# Designing a minibinder against a Sporomusaceae DUF192 domain-containing protein

Target sequence: MKAINTTRQQRLGDNIKVAANFFSRLVGLLATPRLQAGAGLLIKPCNSVHTFGMRYPIDVVFVDSSHTVVKVVSGLKPCRLAAVRGAAYVIELPEGMASATFTQKGDKLEIIN

Starting binder sequence: GKFTYEVELDGVEDEMEFTLVSIKTEPLEDDESEDAVSSVFIYEDKKGRKLRVRIETDLPKYLTPILIFAIVEAMAEILAQ

Computed backbone of the complex, before any changes:
């Protein structure tokens, strides 16, 4: 799965895995070494992120049902909970990817299978 | 099997970010299962707002990650209001 910021004409990731259930999300974050550029995790439906058990910070992009970015949390540290009303899904990315792509609240995303 | 949870939050905002401050787990005294526990998660944000999640369960201890799922579900319910 690919995630593209069409407002900035930047690619958030080329290898975004989808986690639709609890175990898929847990395994994806805990079993994987630090995420590489182009990798990520899309969690849907989701309006909150819990980094319990994480060993490194991540960037978190909260997105509404119209594919508009409603919040970017850069470098969310381990043992945190972040929640955003109105988010329909969340994209977890390597730390620094949101700034590298200029991704901000209000930007439009395209999710391509 | 027993799995219930309660959530207390000192006010709801559209964007919230918490740090986990403590986890306290103790046996349920009136439960026949030796695995029955009450776990209380305390979170705090930069403003001192507290989020408290109490989870009571008799599920085996190796299923502890399910407690994280309960916290995420509780937050989804709060934000749906």
């Amino acid at each position: 799965m690919k995630a593209i910021n069409t407002t900035r004409q930047q690619r958030l990731g080329d290898n975004i895995k989808v986690a639709a259930n609890f175990f898929s999300r847990l395994v994806g974050l805990l079993a994987t070494p630090r995420l590489q550029a182009g990798a990520g995790l899309l969690i849907k439906p989701c309006n909150s992120v819990h980094t319990f058990g994480m060993r490194y910070p991540i960037d978190v992009v909260f997105v509404d049902s119209s594919h508009t970015v409603v919040k970017v949390v850069s470098g969310l540290k381990p043992c945190r909970l972040a929640a955003v009303r109105g988010a329909a899904y969340v994209i977890e990315l390597p730390e620094g990817m949101a700034s590298a792509t200029f991704t901000q609240k209000g930007d439009k995303l395209e999710i391509i299978n | 099997g027993k799995f219930t949870y309660e959530v207390e939050l000192d006010g709801v905002e559209d964007e919230m970010e918490f740090t986990l401050v403590s986890i306290k787990t103790e046996p349920l005294e009136d439960d026949e299962s030796e695995d029955a526990v009450s776990s209380v998660f305390i979170y705090e944000d930069k403003k001192g707002r507290k989020l408290r999640v109490r989870i009571e369960t008799d599920l085996p201890k190796y299923l502890t990650p399910i407690l994280i799922f309960a916290i995420v579900e509780a937050m989804a319910e709060i934000l749906a209001q």

All structures and binding outcomes here are computed predictions, not laboratory measurements.

## The binder's second strand

Round 1 mutates binder Glu15, which forms a salt bridge with target Lys71 and rests against Val84, to Leu. All told, the variant is predicted to bind far more weakly and is dropped. It cannot be placed reliably on the target, perhaps because leucine offers the lysine no opposing charge.

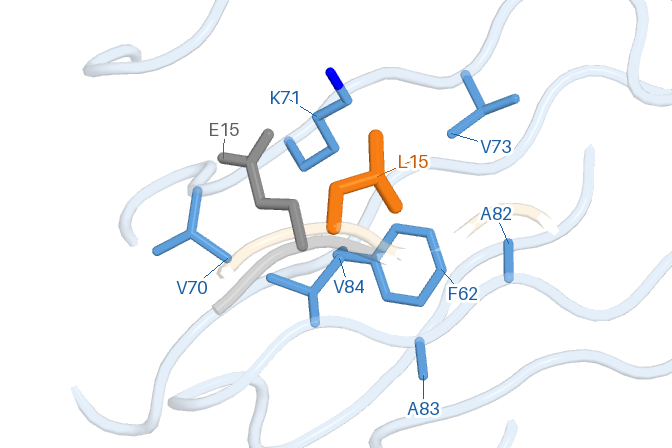
Glu15 to Leu, overlaid on the earlier pose near target Lys71 and Val84, with the old side chain gray, the new one orange and target residues blue. The close-ups each come from a single predicted structure, whose polar contacts are dashed; some don't hold up in repeat predictions, and the text doesn't count them.

Round 2 mutates binder Thr19, which hydrogen bonds to target Arg80, to Glu. Compared with the starting design, this produces tighter predicted binding and is kept. Glu19 forms a salt bridge with Arg80, the likely source of the gain, and binder Thr64 now meets target Phe52.

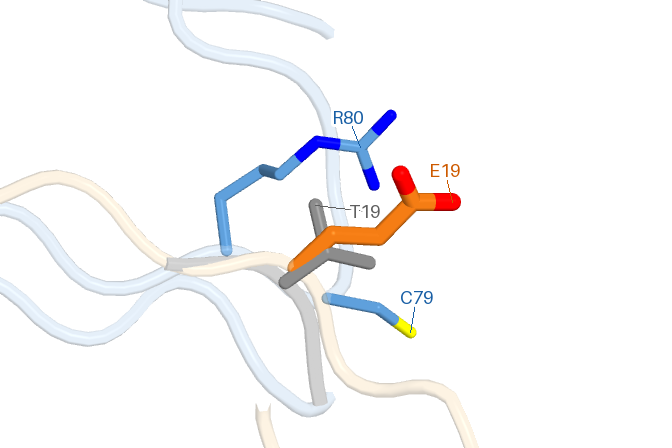
Thr19 to Glu, with target Cys79 and Arg80.

## The helix end and the neighboring strand

Round 3 mutates binder Ala76 to Leu, Glu77 to Gln and Ala80 to Leu. Ala76 only grazes target Asn47, and the other two have no consistent partner. According to the model, the combination increases binding, and all three mutations carry forward.

The binder shifts, placing Leu76 against target Leu81 and Ala83, and Leu80 against target Ala83, Val84 and Arg85. Backbone hydrogen bonds form to target Asn47 and Gly86, while Gln77 makes only light contact. The leucines probably cover nonpolar surface beyond alanine's reach, though this round isolates no single mutation.

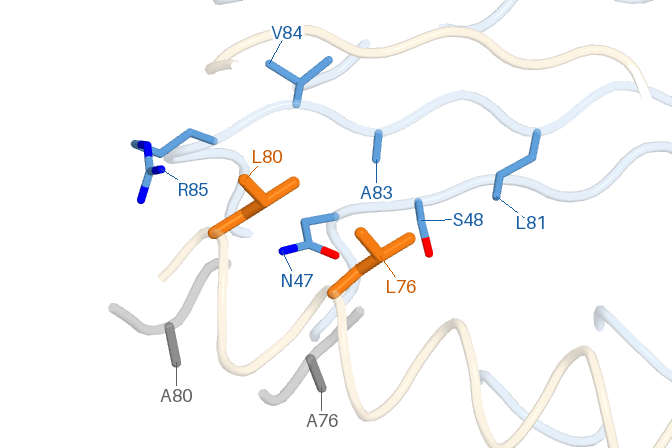
Ala76 to Leu and Ala80 to Leu near target Leu81, Ala83 and Val84, with the old binder overlaid on the new pose.

Round 4 mutates binder Glu15, the partner of target Lys71 and Val84, to Pro. Predicted engagement of the target wanes sharply, so Glu15 stays. Pro15 merely brushes the target, the salt bridge is gone, and binder Asp14 loses its backbone hydrogen bond with target Arg85. Proline likely distorts the strand as well as removing the charge.

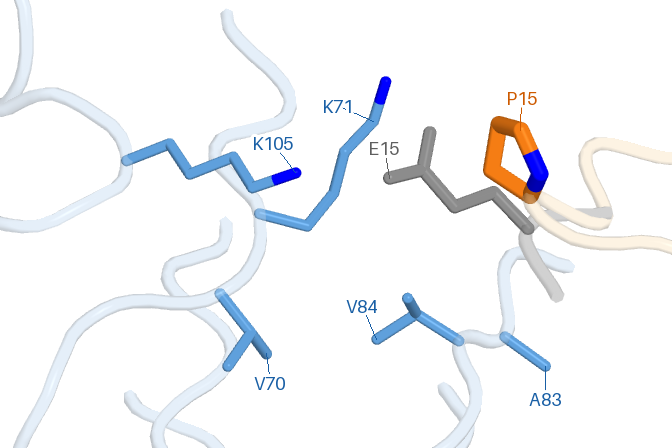
Glu15 to Pro, with target Lys71, Ala83 and Val84.

Round 5 mutates binder Glu19 to Arg, Leu76 to Val and Leu79 to Arg. On the target, Glu19 pairs with Arg80, Leu76 covers Leu81 and Ala83, and Leu79 makes a backbone hydrogen bond to Arg85. Calculations indicate that the set strongly disfavors complex formation, and it is discarded. Arg19 puts a positive charge beside Arg80, while Val76 and Arg79 hardly reach the target. Repulsion and lost packing may both contribute.

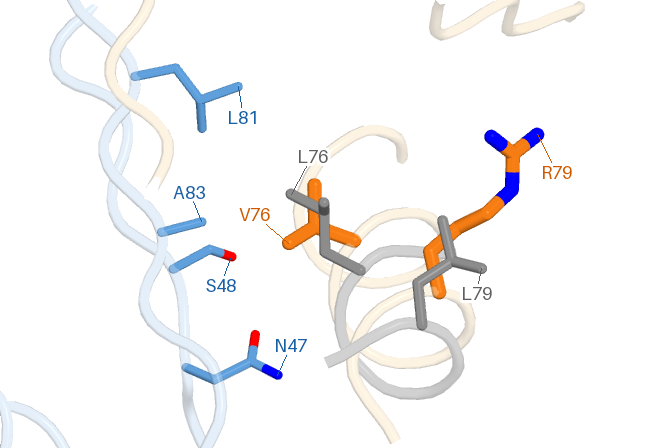
Leu76 to Val and Leu79 to Arg, with target Asn47, Leu81 and Ala83.

Round 6 mutates binder Glu15 to Asp, Glu73 to Gln and Leu80 to Gln. The glutamates form salt bridges with target Lys71 and Arg25, respectively, and Leu80 lies across target Ala83 through Arg85. Overall, the variant is predicted to bind much more weakly and is set aside. Asp15 keeps its salt bridge but loses its packing, Gln73 trades its bridge for a hydrogen bond to target Ser48, and Gln80 retains only Arg85. Any of these losses could matter.

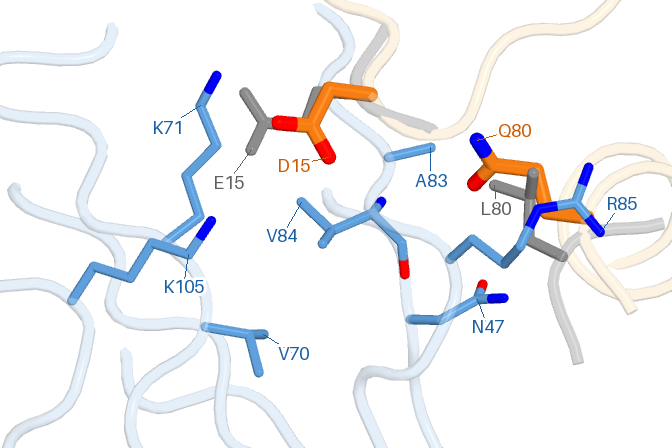
Glu15 to Asp and Leu80 to Gln, with target Lys71, Val84 and Arg85.

## The paired strands and the sheet face

Round 7 mutates binder Phe18, which meets target Leu81 through both packing and a backbone hydrogen bond, to Asp. Compared with the best design so far, this produces far looser predicted binding, and Phe18 remains. No dependable bound arrangement emerges, plausibly because a charge is costly to bury against leucine.

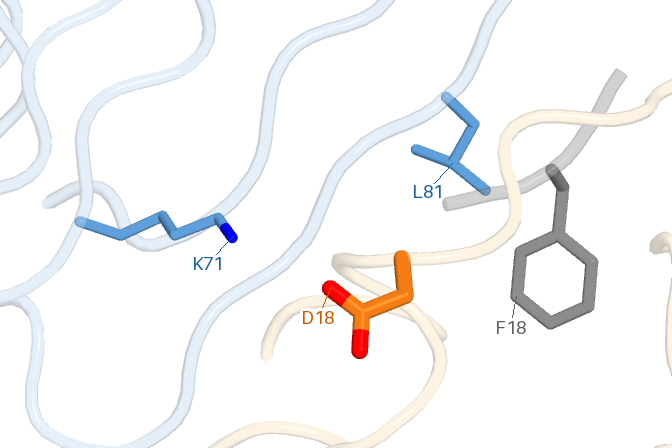
Phe18 to Asp, overlaid on the earlier pose near target Lys71 and Leu81.

Round 8 mutates binder Leu20, which touches target Phe52 and pairs with the backbone of Cys79, to Pro. In the model, this decreases binding and is not kept. Pro20 touches Cys79 without the hydrogen bond, and neither it nor binder Ile23 contacts Phe52. Proline lacks an amide hydrogen and restricts the backbone, which probably interrupts strand pairing.

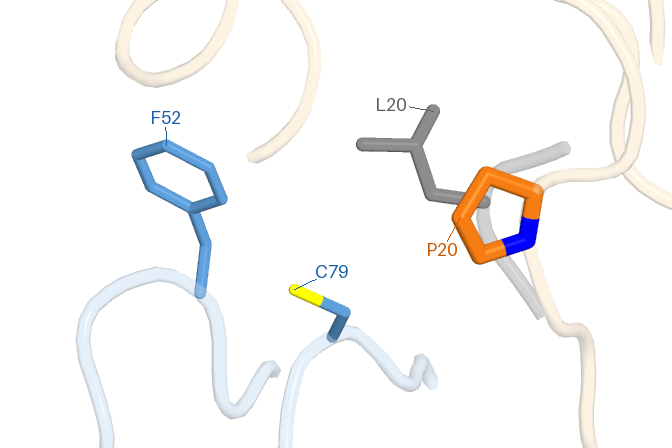
Leu20 to Pro, with target Phe52 and Cys79.

Round 9 mutates binder Tyr43, which leans on target Leu81 from the third strand, to Phe. Predicted engagement persists about unchanged, so Tyr43 stays. Phe43 keeps that contact, suggesting that the hydroxyl is dispensable in this pose. Target Phe52 loses binder Leu20 and Ile23 as neighbors but gains Ile66.

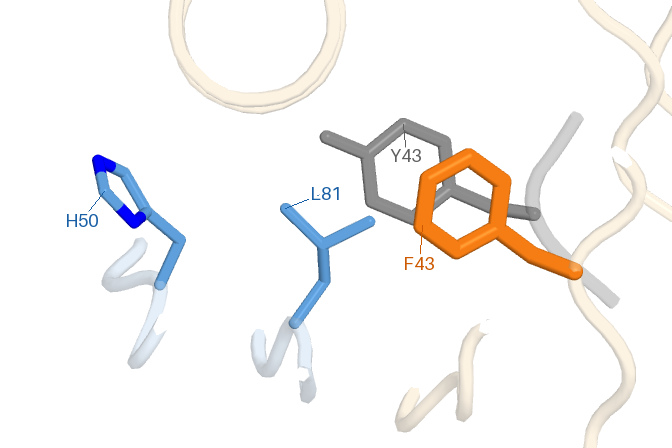
Tyr43 to Phe, with target His50 and Leu81.

## The helix tip and the strand edge

Round 10 mutates binder Leu79, with its backbone hydrogen bond to target Arg85, to Val. Calculations indicate a roughly neutral effect on complex formation, and Leu79 is retained. Val79 makes the same bond, which presumably depends little on the side chain.

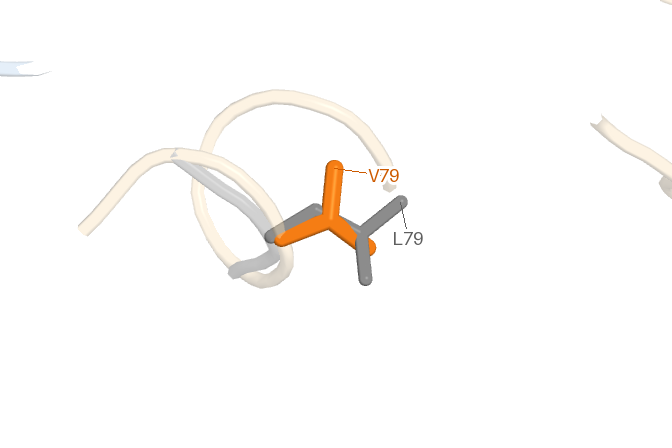
Leu79 to Val, with no target residue near enough to draw.

Round 11 mutates binder Leu80, which covers target Ala83, Val84 and Arg85, to Lys. All told, the variant is expected to bind far more weakly and is rejected. The model finds no reliable placement for it. Lysine would bring positive charge onto a largely nonpolar patch beside an arginine, a likely mismatch.

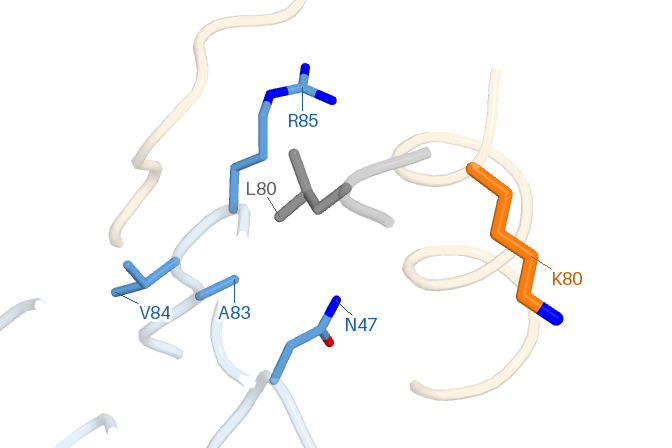
Leu80 to Lys, overlaid on the earlier pose near target Ala83, Val84 and Arg85.

Round 12 mutates binder Val21, a second-strand residue without lasting target contact, to Ile. Against the best design so far, this produces about equivalent predicted binding, so Val21 stays. Ile21 also finds no partner, which may explain why its extra bulk matters little.

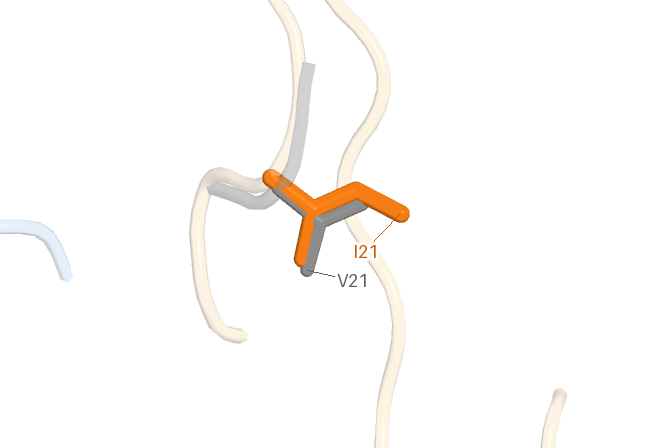
Val21 to Ile, with no target residue close enough to show.

## The helix face and the loop

Round 13 mutates binder Leu76 to Met, Gln77 to Glu and Leu80 to Ala. The leucines cover the patch around target Ala83, while Gln77 skims target Pro45 through Asn47. According to the model, the set greatly decreases binding, and it is dropped. Met76 lies against target Cys46 and Asn47 instead, Glu77 has no stable contact, and Ala80 just grazes target Arg85. Uncovering the patch is a plausible cause, though the individual effects are unresolved.

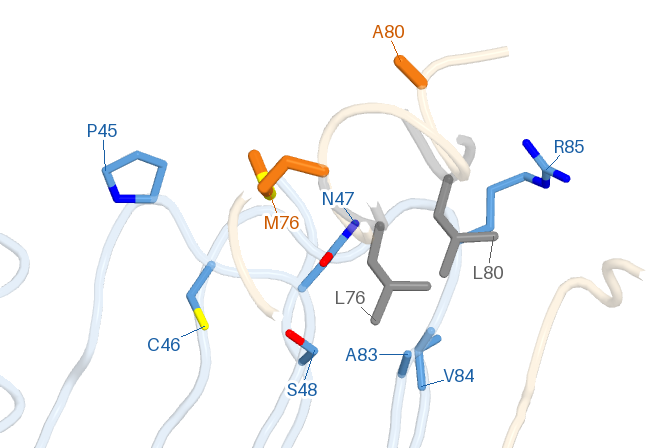
Leu76 to Met and Leu80 to Ala, with target Cys46, Asn47, Ala83 and Arg85.

Round 14 mutates binder Asp14 to His, Phe69 to Tyr and Leu79 to Asn. The loop residue Asp14 forms a salt bridge with target Arg85, both it and Leu79 make backbone hydrogen bonds to that arginine, and Phe69 sits against target His50 and Phe52. Predicted engagement falls steeply, and none of the mutations is kept. With no trustworthy pose, the cause is unclear, but the lost charge or a buried tyrosine hydroxyl could contribute.

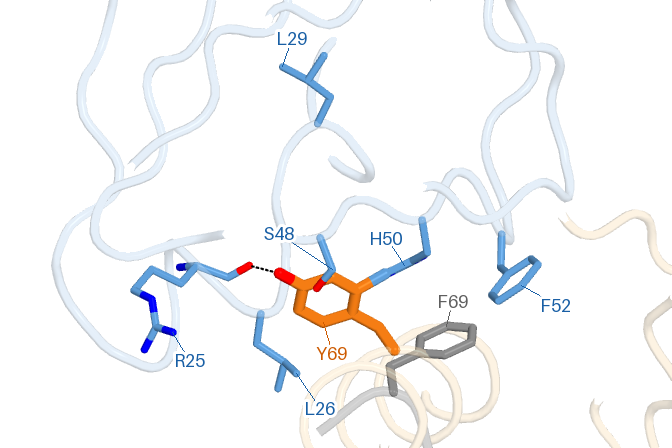
Phe69 to Tyr, with target Arg25, His50 and Phe52.

Round 15 mutates binder Val72, a helix residue touching target His50 and Leu81, to Ala. Calculations indicate that this favors complex formation, and it is adopted. Ala72 contacts only Leu81, but binder Phe69 now reaches target Cys79 and Leu81, and binder Ile66 replaces Leu20 and Ile23 at target Phe52. The smaller side chain may let the helix settle better. However, similar shifts bring no gain in round 9, so contacts alone do not explain the result.

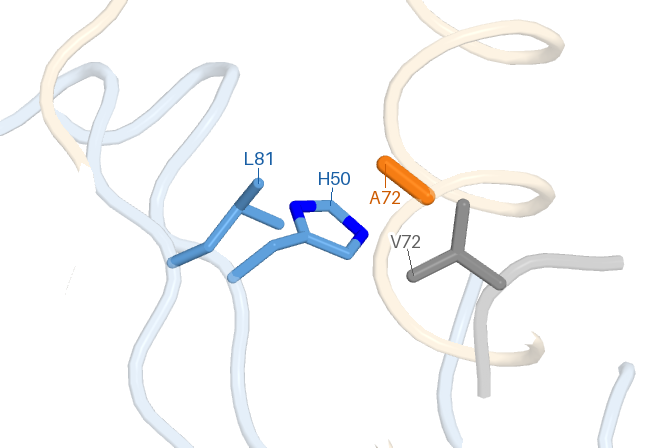
Val72 to Ala, with target His50 and Leu81.

Round 16 mutates binder Gln77, which now rests on target Asn47 and makes a backbone hydrogen bond to it, to His. On balance, the variant is predicted to bind about the same, so Gln77 remains. His77 keeps both contacts and adds a hydrogen bond to Asn47, which perhaps only replaces one with water.

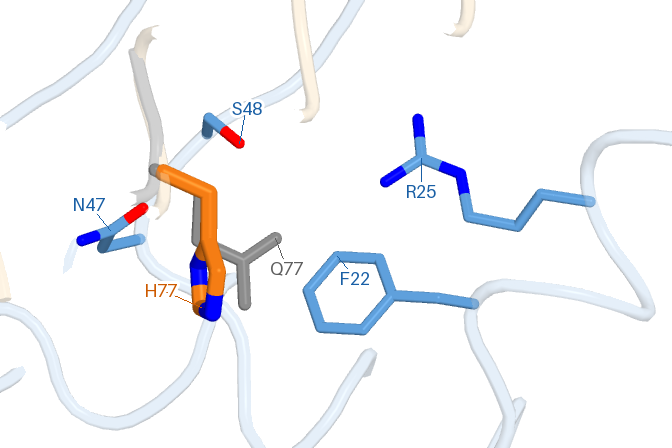
Gln77 to His, with target Asn47 and Ser48.

## The whole interface

The best design overall comes from round 15 and carries Thr19 to Glu, Val72 to Ala, Ala76 to Leu, Glu77 to Gln and Ala80 to Leu. It is predicted to bind far better than the starting design, with a confidently modelled interface.

Final binder sequence: GKFTYEVELDGVEDEMEFELVSIKTEPLEDDESEDAVSSVFIYEDKKGRKLRVRIETDLPKYLTPILIFAIAEAMLQILLQ

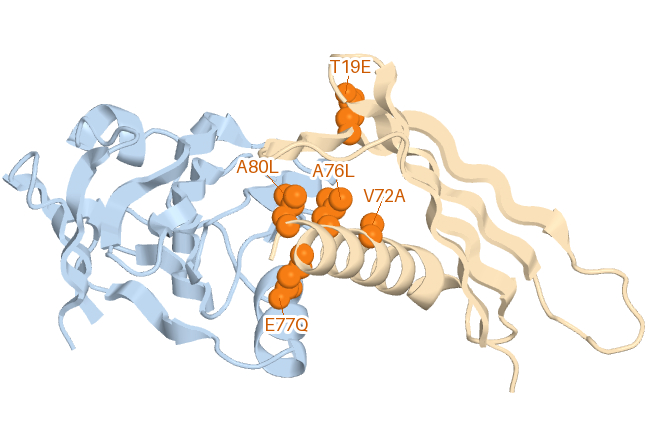
The final complex, with the target pale blue, the binder pale orange and side chains that differ from the start as orange spheres.

The predictions favor a binder whose residues 14, 16, 18 and 20 pair backbone to backbone with target Arg85, Ala83, Leu81 and Cys79. Along that stretch, acidic Asp14, Glu15 and Glu19 complement target Arg85, Lys71 and Arg80, while hydrophobic Phe18 covers target Leu81.

On the binder's helix, the favored design has aromatic Phe69 against target His50 and Phe52, a small residue at 72, and leucines at 76 and 80 over the patch around target Ala83. Binder positions 21, 43, 77 and 79 tolerate the single mutations tried. The predictions argue against proline in the pairing strand, losing the acid at 15 and placing charge at 18 or 80. Less certainly, because the evidence comes from combined mutations, they also disfavor a positive residue at 19 and smaller side chains at 76 and 80.